Target: DUF4123 domain-containing protein from Vibrio.

Target sequence: MSIAQLAPEWNINSVSPVSTVSDQRIYALIEPLLWPDFQSVLADNESEALFDRTRFASVTNGPQLVHLGQELKKVEALQRHLESAPAGCLMMTPDHVGLHALAESLRSRVTVTYHQAATVLRFCEPRKLVMFLGALSTEQRQQFFPRLNRIDWYDKQWLSAQWPAGDAQRPLTNWVVEENQVQTMTMIANQWQGVSV

Starting minibinder: GALTKEEFEKVFEELKKKQAEKFEKSVKEFKEKGYEPFINLRVSEAVMRFMKKEIEKVVPEENREEMFDLLLDYLYLLLVEYDKKQ

Predicted complex (target, then binder):
């Protein structure tokens, strides 16, 4: 039974590891603190430190956004590592969205507001993505991540969430997380924790 | 008045210690209530709400925004360390 049959309201699918790509670019968002030698797989790829030009610029070894394009052999190698360590996720964009445009969009989302306080949201951590994305409608996913239209990640199995890409825009406005969304994320996380694959 | 650089750094180190202690206490409290171990938003909110009050006690208004921002940066490292142990 797929995750969609178990919890269709989460709008998350069980998928196979990516083996083909058409009309999209593939990126990896990697946490080097959990995968210090990721360059052994991704050495020659274009990348940006996510925290550059953010309030977190002084944090060393913060998340790295790596452009894989359509390099499927590297995508395969990356996916094998992510099956064994919770060190990141794959992000996919329409073909016209380049590394810098995606990085700027993601930089706008490293903090969110909850109960009128700025707080950190670690969306590069795959064990949080079921609860986070499962609590967002397709429209909210597009509003939160307008430059990408698919995230694939490994948490017990390969999972995917998709939505239509939004309009490329100037820097995004602050995201406010509502209490009912946190309650929904908590319920989803508890339910997902109990699932065996 | 505004804190000197040396004074600011000393207060920052004291507040980092309070922040780490509050973080551990909040994680323990939420886990004892049966909340999911990766509920970073609730822990983060509780910690930063507490730290906002601690800042107001010891930091002149001119320095408060910078101090809060640095403590939010430190919170990122506390969260990564927590997730790493999971």
């Amino acid at each position: 039974m797929s995750i969609a049959q178990l919890a269709p309201e989460w709008n998350i699918n069980s998928v196979s590891p990516v083996s083909t790509v058409s009309d999209q670019r593939i990126y990896a968002l990697i946490e080097p603190l959990l995968w210090p030698d990721f360059q052994s797989v991704l050495a020659d790829n274009e990348s940006e430190a996510l925290f550059d030009r953010t309030r977190f610029a002084s944090v060393t070894n913060g998340p790295q956004l790596v452009h894989l394009g359509q390099e499927l052999k590297k995508v395969e190698a990356l996916q094998r590592h992510l099956e064994s360590a919770p060190a990141g996720c794959l992000m996919m964009t329409p073909d016209h969205v380049g590394l810098h445009a995606l990085a700027e969009s993601l930089r706008s989302r490293v903090t969110v507001t909850y109960h009128q306080a700025a707080t950190v949201l670690r969306f590069c951590e795959p064990r949080k993505l079921v609860m986070f994305l499962g609590a967002l409608s397709t429209e909210q996913r597009q509003q939160f991540f307008p430059r990408l239209n698919r995230i694939d990640w490994y948490d017990k199995q390969w999972l995917s969430a998709q939505w239509p890409a939004g309009d490329a825009q100037r820097p995004l406005t602050n995201w406010v997380v509502e209490e009912n969304q946190v309650q929904t994320m908590t319920m989803i996380a508890n339910q997902w924790q109990g699932v065996s694959v | 008045g505004a804190l000197t650089k040396e004074e600011f750094e000393k207060v920052f180190e004291e507040l980092k210690k309070k922040q780490a202690e509050k973080f551990e206490k909040s994680v323990k409290e939420f886990k004892e209530k049966g909340y999911e171990p990766f509920i970073n938003l609730r822990v983060s909110e509780a910690v930063m709400r507490f730290m906002k009050k601690e800042i107001e006690k010891v930091v002149p208004e001119e320095n408060r925004e910078e101090m809060f921002d640095l403590l939010l940066d430190y919170l990122y490292l506390l969260l990564v360390e927590y997730d790493k142990k999971q």

All structures and binding effects described here, however plausible, are computed predictions and have not been measured.

## Mutant 1: L70Q, L72H

Both substitutions are in binder helix 3, where L72 rests against target R55 and L70 makes no lasting contact. Predicted affinity is essentially unchanged, and the starting design remains the current lead. H72 hydrogen-bonds to target R55 and also reaches F56 and A118, while Q70 stays out of the interface. The added contacts bring no evident benefit.

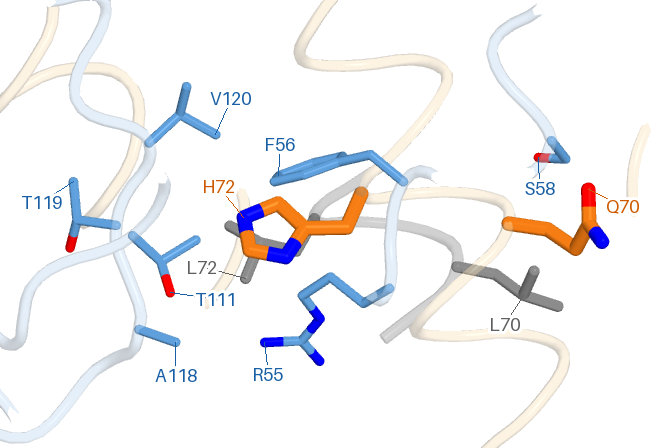
L72H and L70Q with target residues including R55, F56 and A118, showing old side chains in gray, new ones in orange and the target's residues in blue. In every panel, a dashed line is a polar contact in that particular model; some don't hold up in repeat predictions, and the text doesn't count them.

## Mutant 2: P37T

P37, in the binder loop before helix 2, only grazes target Q193. The mutant scores level with the current lead and is not kept. T37 lies against target A189 while binder D73 loses touch with target F56, possibly an even trade.

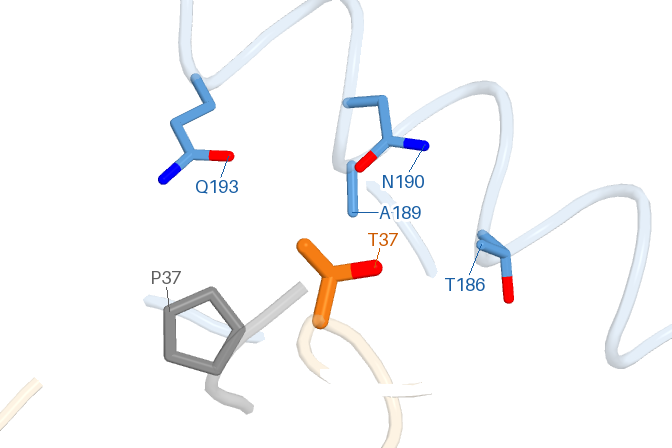
P37T beside target T186, A189, N190 and Q193.

## Mutant 3: F38T

F38, in the same loop, makes only glancing contact with target M131. Predicted affinity rises sharply, and this mutant becomes the current lead. T38 nestles among target M131, V182, M185 and T186 and hydrogen-bonds to T186. Binder S44 and L75 also engage target V120, although binder D83 loses its salt bridge to target K128. Threonine probably fits this helical surface better than the bulky ring, offering a methyl group to the nonpolar residues and a hydroxyl for hydrogen bonding.

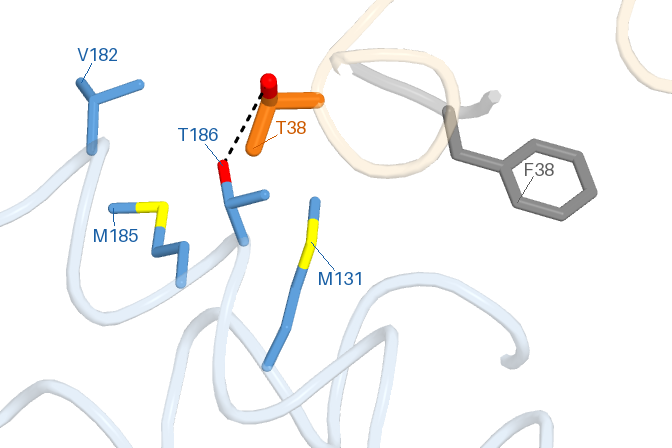
F38T among target M131, V182, M185 and T186, with the old binder laid onto the new pose.

## Mutant 4: P37Y

In the current lead, loop residue P37 touches target A189. Tyrosine makes a far poorer predicted binder and is dropped. The mutant cannot be placed reliably on the target, so its contacts are unknown. Since threonine is tolerated here in the starting design, the ring's bulk is a likelier cause than the loss of proline.

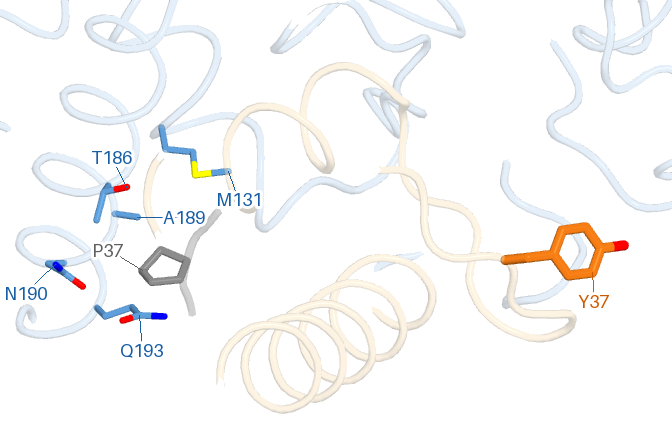
P37Y laid onto the earlier design's pose, near target M131, T186, A189 and Q193.

## Mutant 5: L79V

L79, in binder helix 3, sits against target V120. The modelled interface deteriorates, so leucine stays. V79 touches target R122 instead, and binder S44 loses its hydrogen bond to the target V120 backbone. Valine may be too short to preserve leucine's hydrophobic contact.

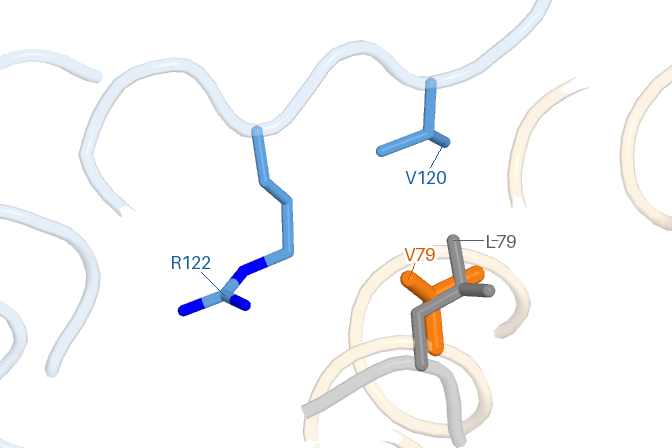
L79V with target V120 and R122.

## Mutant 6: P37I, L41V

Binder P37 contacts target A189, and L41 in helix 2 contacts target M185. The pair scores below the current lead and is set aside. The binder shifts, bringing I37 onto target M131, M185 and T186, and V41 onto target Y114 and T119. Binder T38 loses its contacts with target M131 and M185 and its hydrogen bond to T186. Isoleucine may be displacing T38, though neither substitution is tested alone.

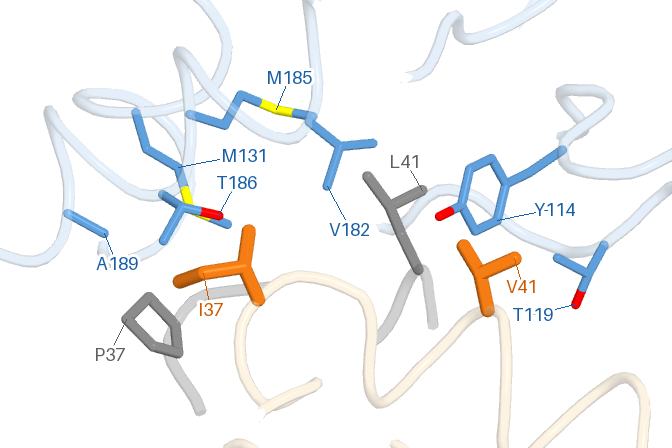
P37I and L41V with target Y114, T119, M131, M185 and T186.

## Mutant 7: S44R

S44, in binder helix 2, touches target T119 and hydrogen-bonds to the V120 backbone. Arginine is expected to hurt badly and is not adopted. R44 bonds to the target A118 backbone instead and lies along A117 and T119. Its helix neighbours L41, E45 and R49 each lose an interaction, which new salt bridges from helix 3 apparently cannot offset. The long side chain probably keeps helix 2 from seating closely.

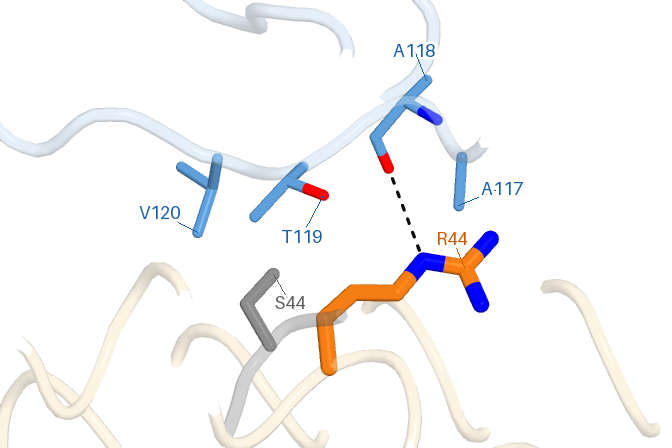
S44R beside target A117, A118, T119 and V120.

## Mutant 8: P37Y, E45N, Y76H

Binder P37 touches target A189, and E45 in helix 2 touches target Y114 and H115. Y76, in helix 3, hydrogen-bonds to target E31 amid F51, F56, P63, V120 and R122. Predicted affinity falls steeply, and the current lead stands. No dependable binding arrangement emerges. P37Y is very damaging by itself, so the effects of the other two cannot be separated out.

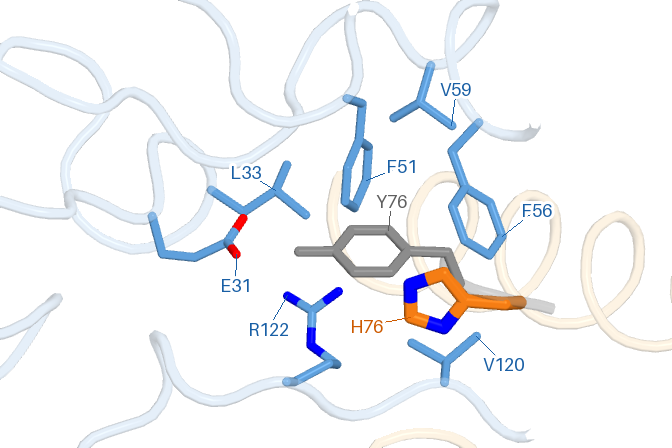
Y76H with target E31, F51, F56, V120 and R122.

## Mutant 9: Y76I

Here binder Y76 alone is replaced, in its largely hydrophobic pocket beside target E31. The mutant scores far below the current lead and is discarded. Its position on the target is too uncertain to assign contacts. Isoleucine lacks both the ring and the hydroxyl, which suggests that tyrosine anchors the binder through one or both.

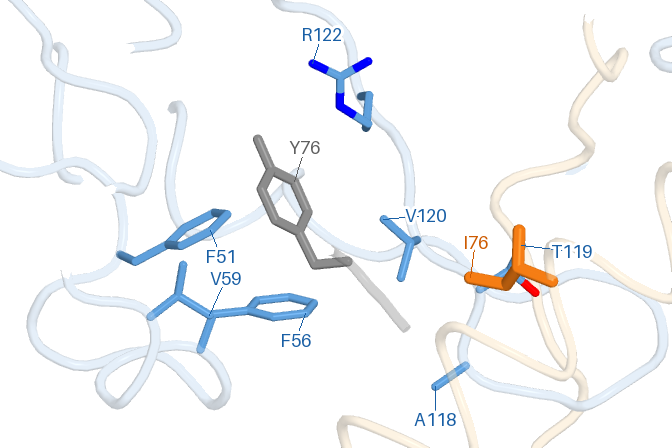
Y76I laid onto the earlier design's pose, near target F51, F56, V120 and R122.

## Mutant 10: P37G, E45S, D73W

Binder P37 meets target A189, E45 meets target Y114 and H115, and D73 in helix 3 lies against target F56 and V59. The modelled interface improves, and all three substitutions enter the current lead. G37 only skims the target, S45 hydrogen-bonds to the target Y114 backbone, and W73 keeps the aspartate's partners. Binder R49 moves its hydrogen bond from the backbone of target H115 to the side chain. The serine's bond, a more flexible loop or removal of a charge from a nonpolar patch could each contribute.

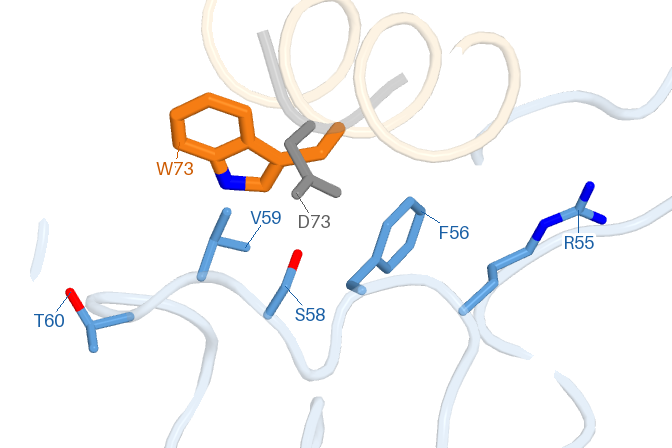
D73W near target R55, F56, S58 and V59.

## Mutant 11: G37A, S45N

Binder G37 brushes target K128, M131 and A189, while S45 bonds to the target Y114 backbone. The result is a poorer predicted binder, and neither substitution is kept. A37 contacts target A189, and N45 retains the backbone bond. Elsewhere, binder L72 loses target A118 and binder Y76 loses target V120. The larger side chains may nudge the binder out of place, but the local contacts do not explain the decline.

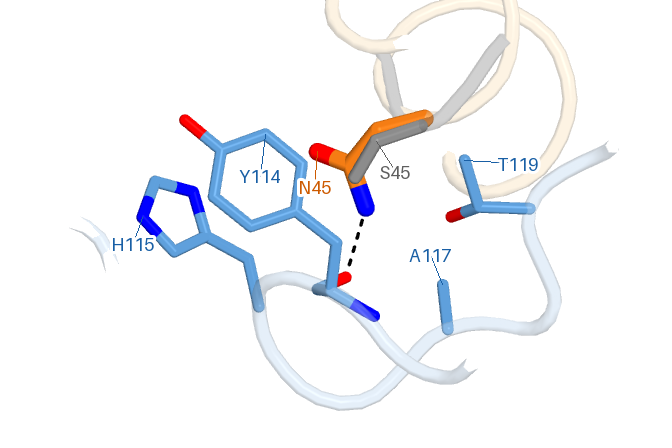
S45N with target Y114, H115, A117 and T119.

## Mutant 12: R49L

R49, in binder helix 2, hydrogen-bonds to target H115 and touches A117. Predicted affinity holds about steady, and the current lead is unchanged. L49 keeps only the target A117 contact, and binder S45 loses its bond to target Y114. Neither hydrogen bond seems essential, perhaps because water can satisfy the same groups.

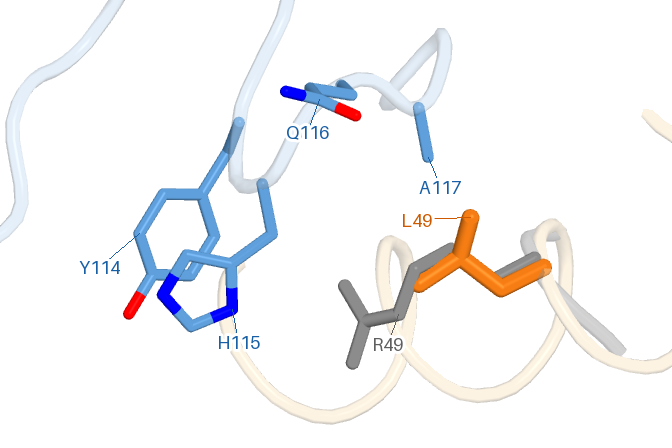
R49L beside target Y114, H115, Q116 and A117.

## Mutant 13: F68S, D69A, L72I

In binder helix 3, F68 touches target A118, D69 forms a salt bridge with target R55, and L72 contacts target R55, F56, A118 and V120. The mutant scores on a par with the current lead and is not carried forward. S68 has no stable contact, A69 still touches target R55, and I72 keeps target R55 and F56. The salt bridge appears dispensable, at least in this combination.

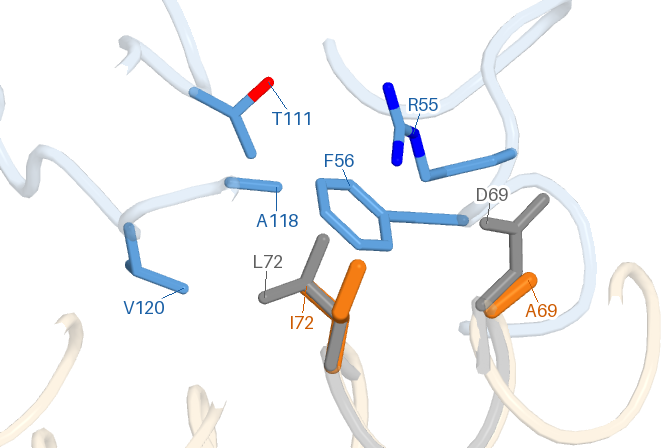
L72I and D69A with target R55, F56, A118 and V120.

## Mutant 14: G37H, F68D, K84E

Binder G37 lightly contacts the target, while in helix 3 F68 meets target A118 and K84 meets target L34. The modelled interface deteriorates severely, and all three are rejected. H37 touches target A189 and hydrogen-bonds to Q193, D68 forms a salt bridge with target R55, and E84 stays on target L34. Binder R49 loses its bond to target H115, and binder L75 loses target V120. The contacts give no clear cause, though a ring at position 37 is suspect after P37Y.

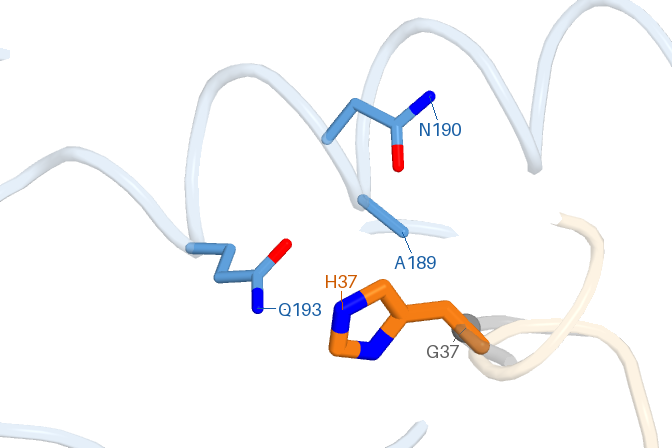
G37H near target A189, N190 and Q193.

## Mutant 15: M48D, W73S

M48, in binder helix 2, scarcely reaches target A118, and W73 in helix 3 lies on target F56 and V59. Predicted affinity rises, making this the current lead. D48 sits against target A117 and A118 and bonds to the A118 backbone. S73 hydrogen-bonds to target S58 and the R55 backbone. Either short polar side chain could help by pairing with the target's available backbone groups.

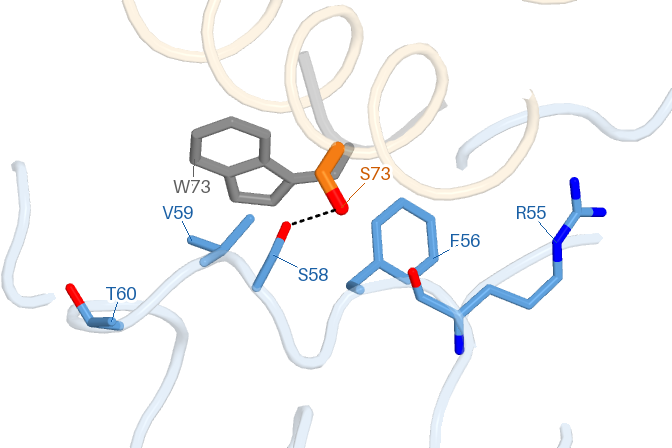
W73S with target R55, F56, S58 and V59.

## Mutant 16: D48M

Binder D48, bonded to the target A118 backbone, reverts to methionine while S73 stays. This is expected neither to help nor to hurt appreciably, so D48 is retained. M48 loses the bond, while binder F68 and L72 regain contact with target A118 and V120, respectively. This points to W73S as the main source of the previous gain.

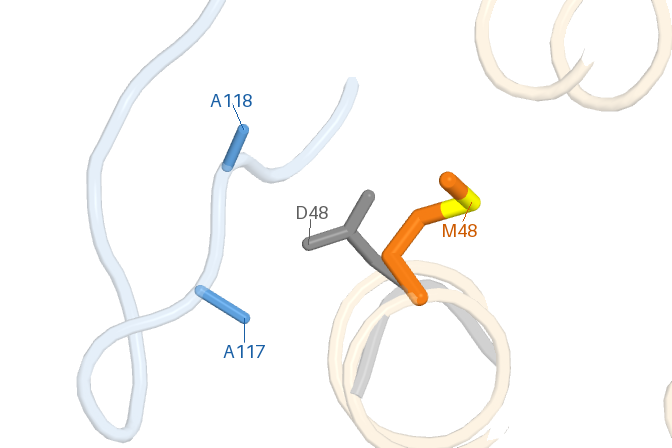
D48M beside target A117 and A118.

## Mutant 17: R42P, D69E, D83P

R42, in binder helix 2, forms a salt bridge with target E179, touches V182 and bonds to T186. In helix 3, D69 pairs with target R55, and D83 pairs with target R122 and K128 and makes a backbone hydrogen bond to R127. Predicted affinity falls sharply, and the current lead is kept. These salt bridges all vanish, leaving P42 on target Y114, E69 just reaching target S58 and P83 on target R127. Lost charge pairing and helix distortion by proline are both plausible causes.

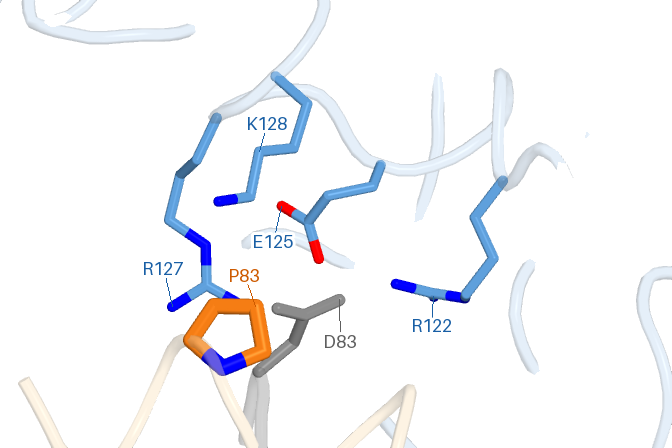
D83P with target R122, E125, R127 and K128.

## Final design

The best design is mutant 15, a far better predicted binder than the start, from which it differs by P37G, F38T, E45S, M48D and D73S.

Final sequence: GALTKEEFEKVFEELKKKQAEKFEKSVKEFKEKGYEGTINLRVSSAVDRFMKKEIEKVVPEENREEMFDLLLSYLYLLLVEYDKKQ

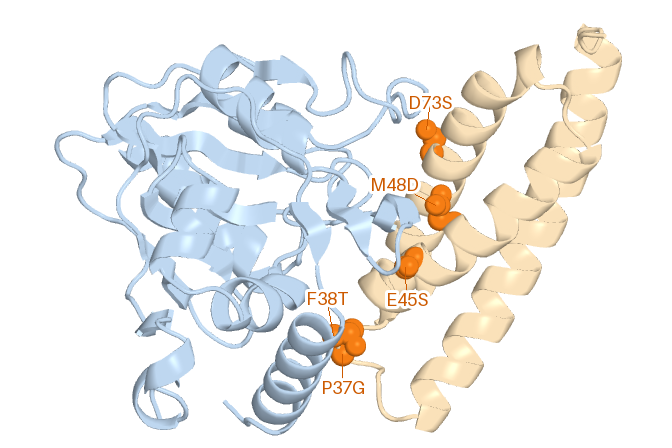
The whole final complex, with the target in pale blue, the binder in pale orange and side chains that differ from the start as orange spheres.

In the binder loop, the predictions favor threonine at 38, fitted against target M131, V182, M185 and T186, and a small residue at 37. Along helix 2 they favor serine at 44, close to target T119 and V120. Short polar residues at binder positions 45 and 48 also bond to the target backbone, but their individual value is unproven, and 48 and 49 tolerate nonpolar replacements.

On helix 3, the predictions favor tyrosine at 76 in the pocket by target E31, F51 and F56, leucine at 79 against target V120, and serine at 73 near target R55 and S58. Binder R42 and D83 complement the target's charges and seem worth keeping, though they are only tested together. The changes to avoid are rings at 37, a long side chain at 44, an aliphatic replacement at 76, a shorter residue at 79 and, probably, prolines in the contact helices. Extra contacts alone do not reliably raise predicted affinity.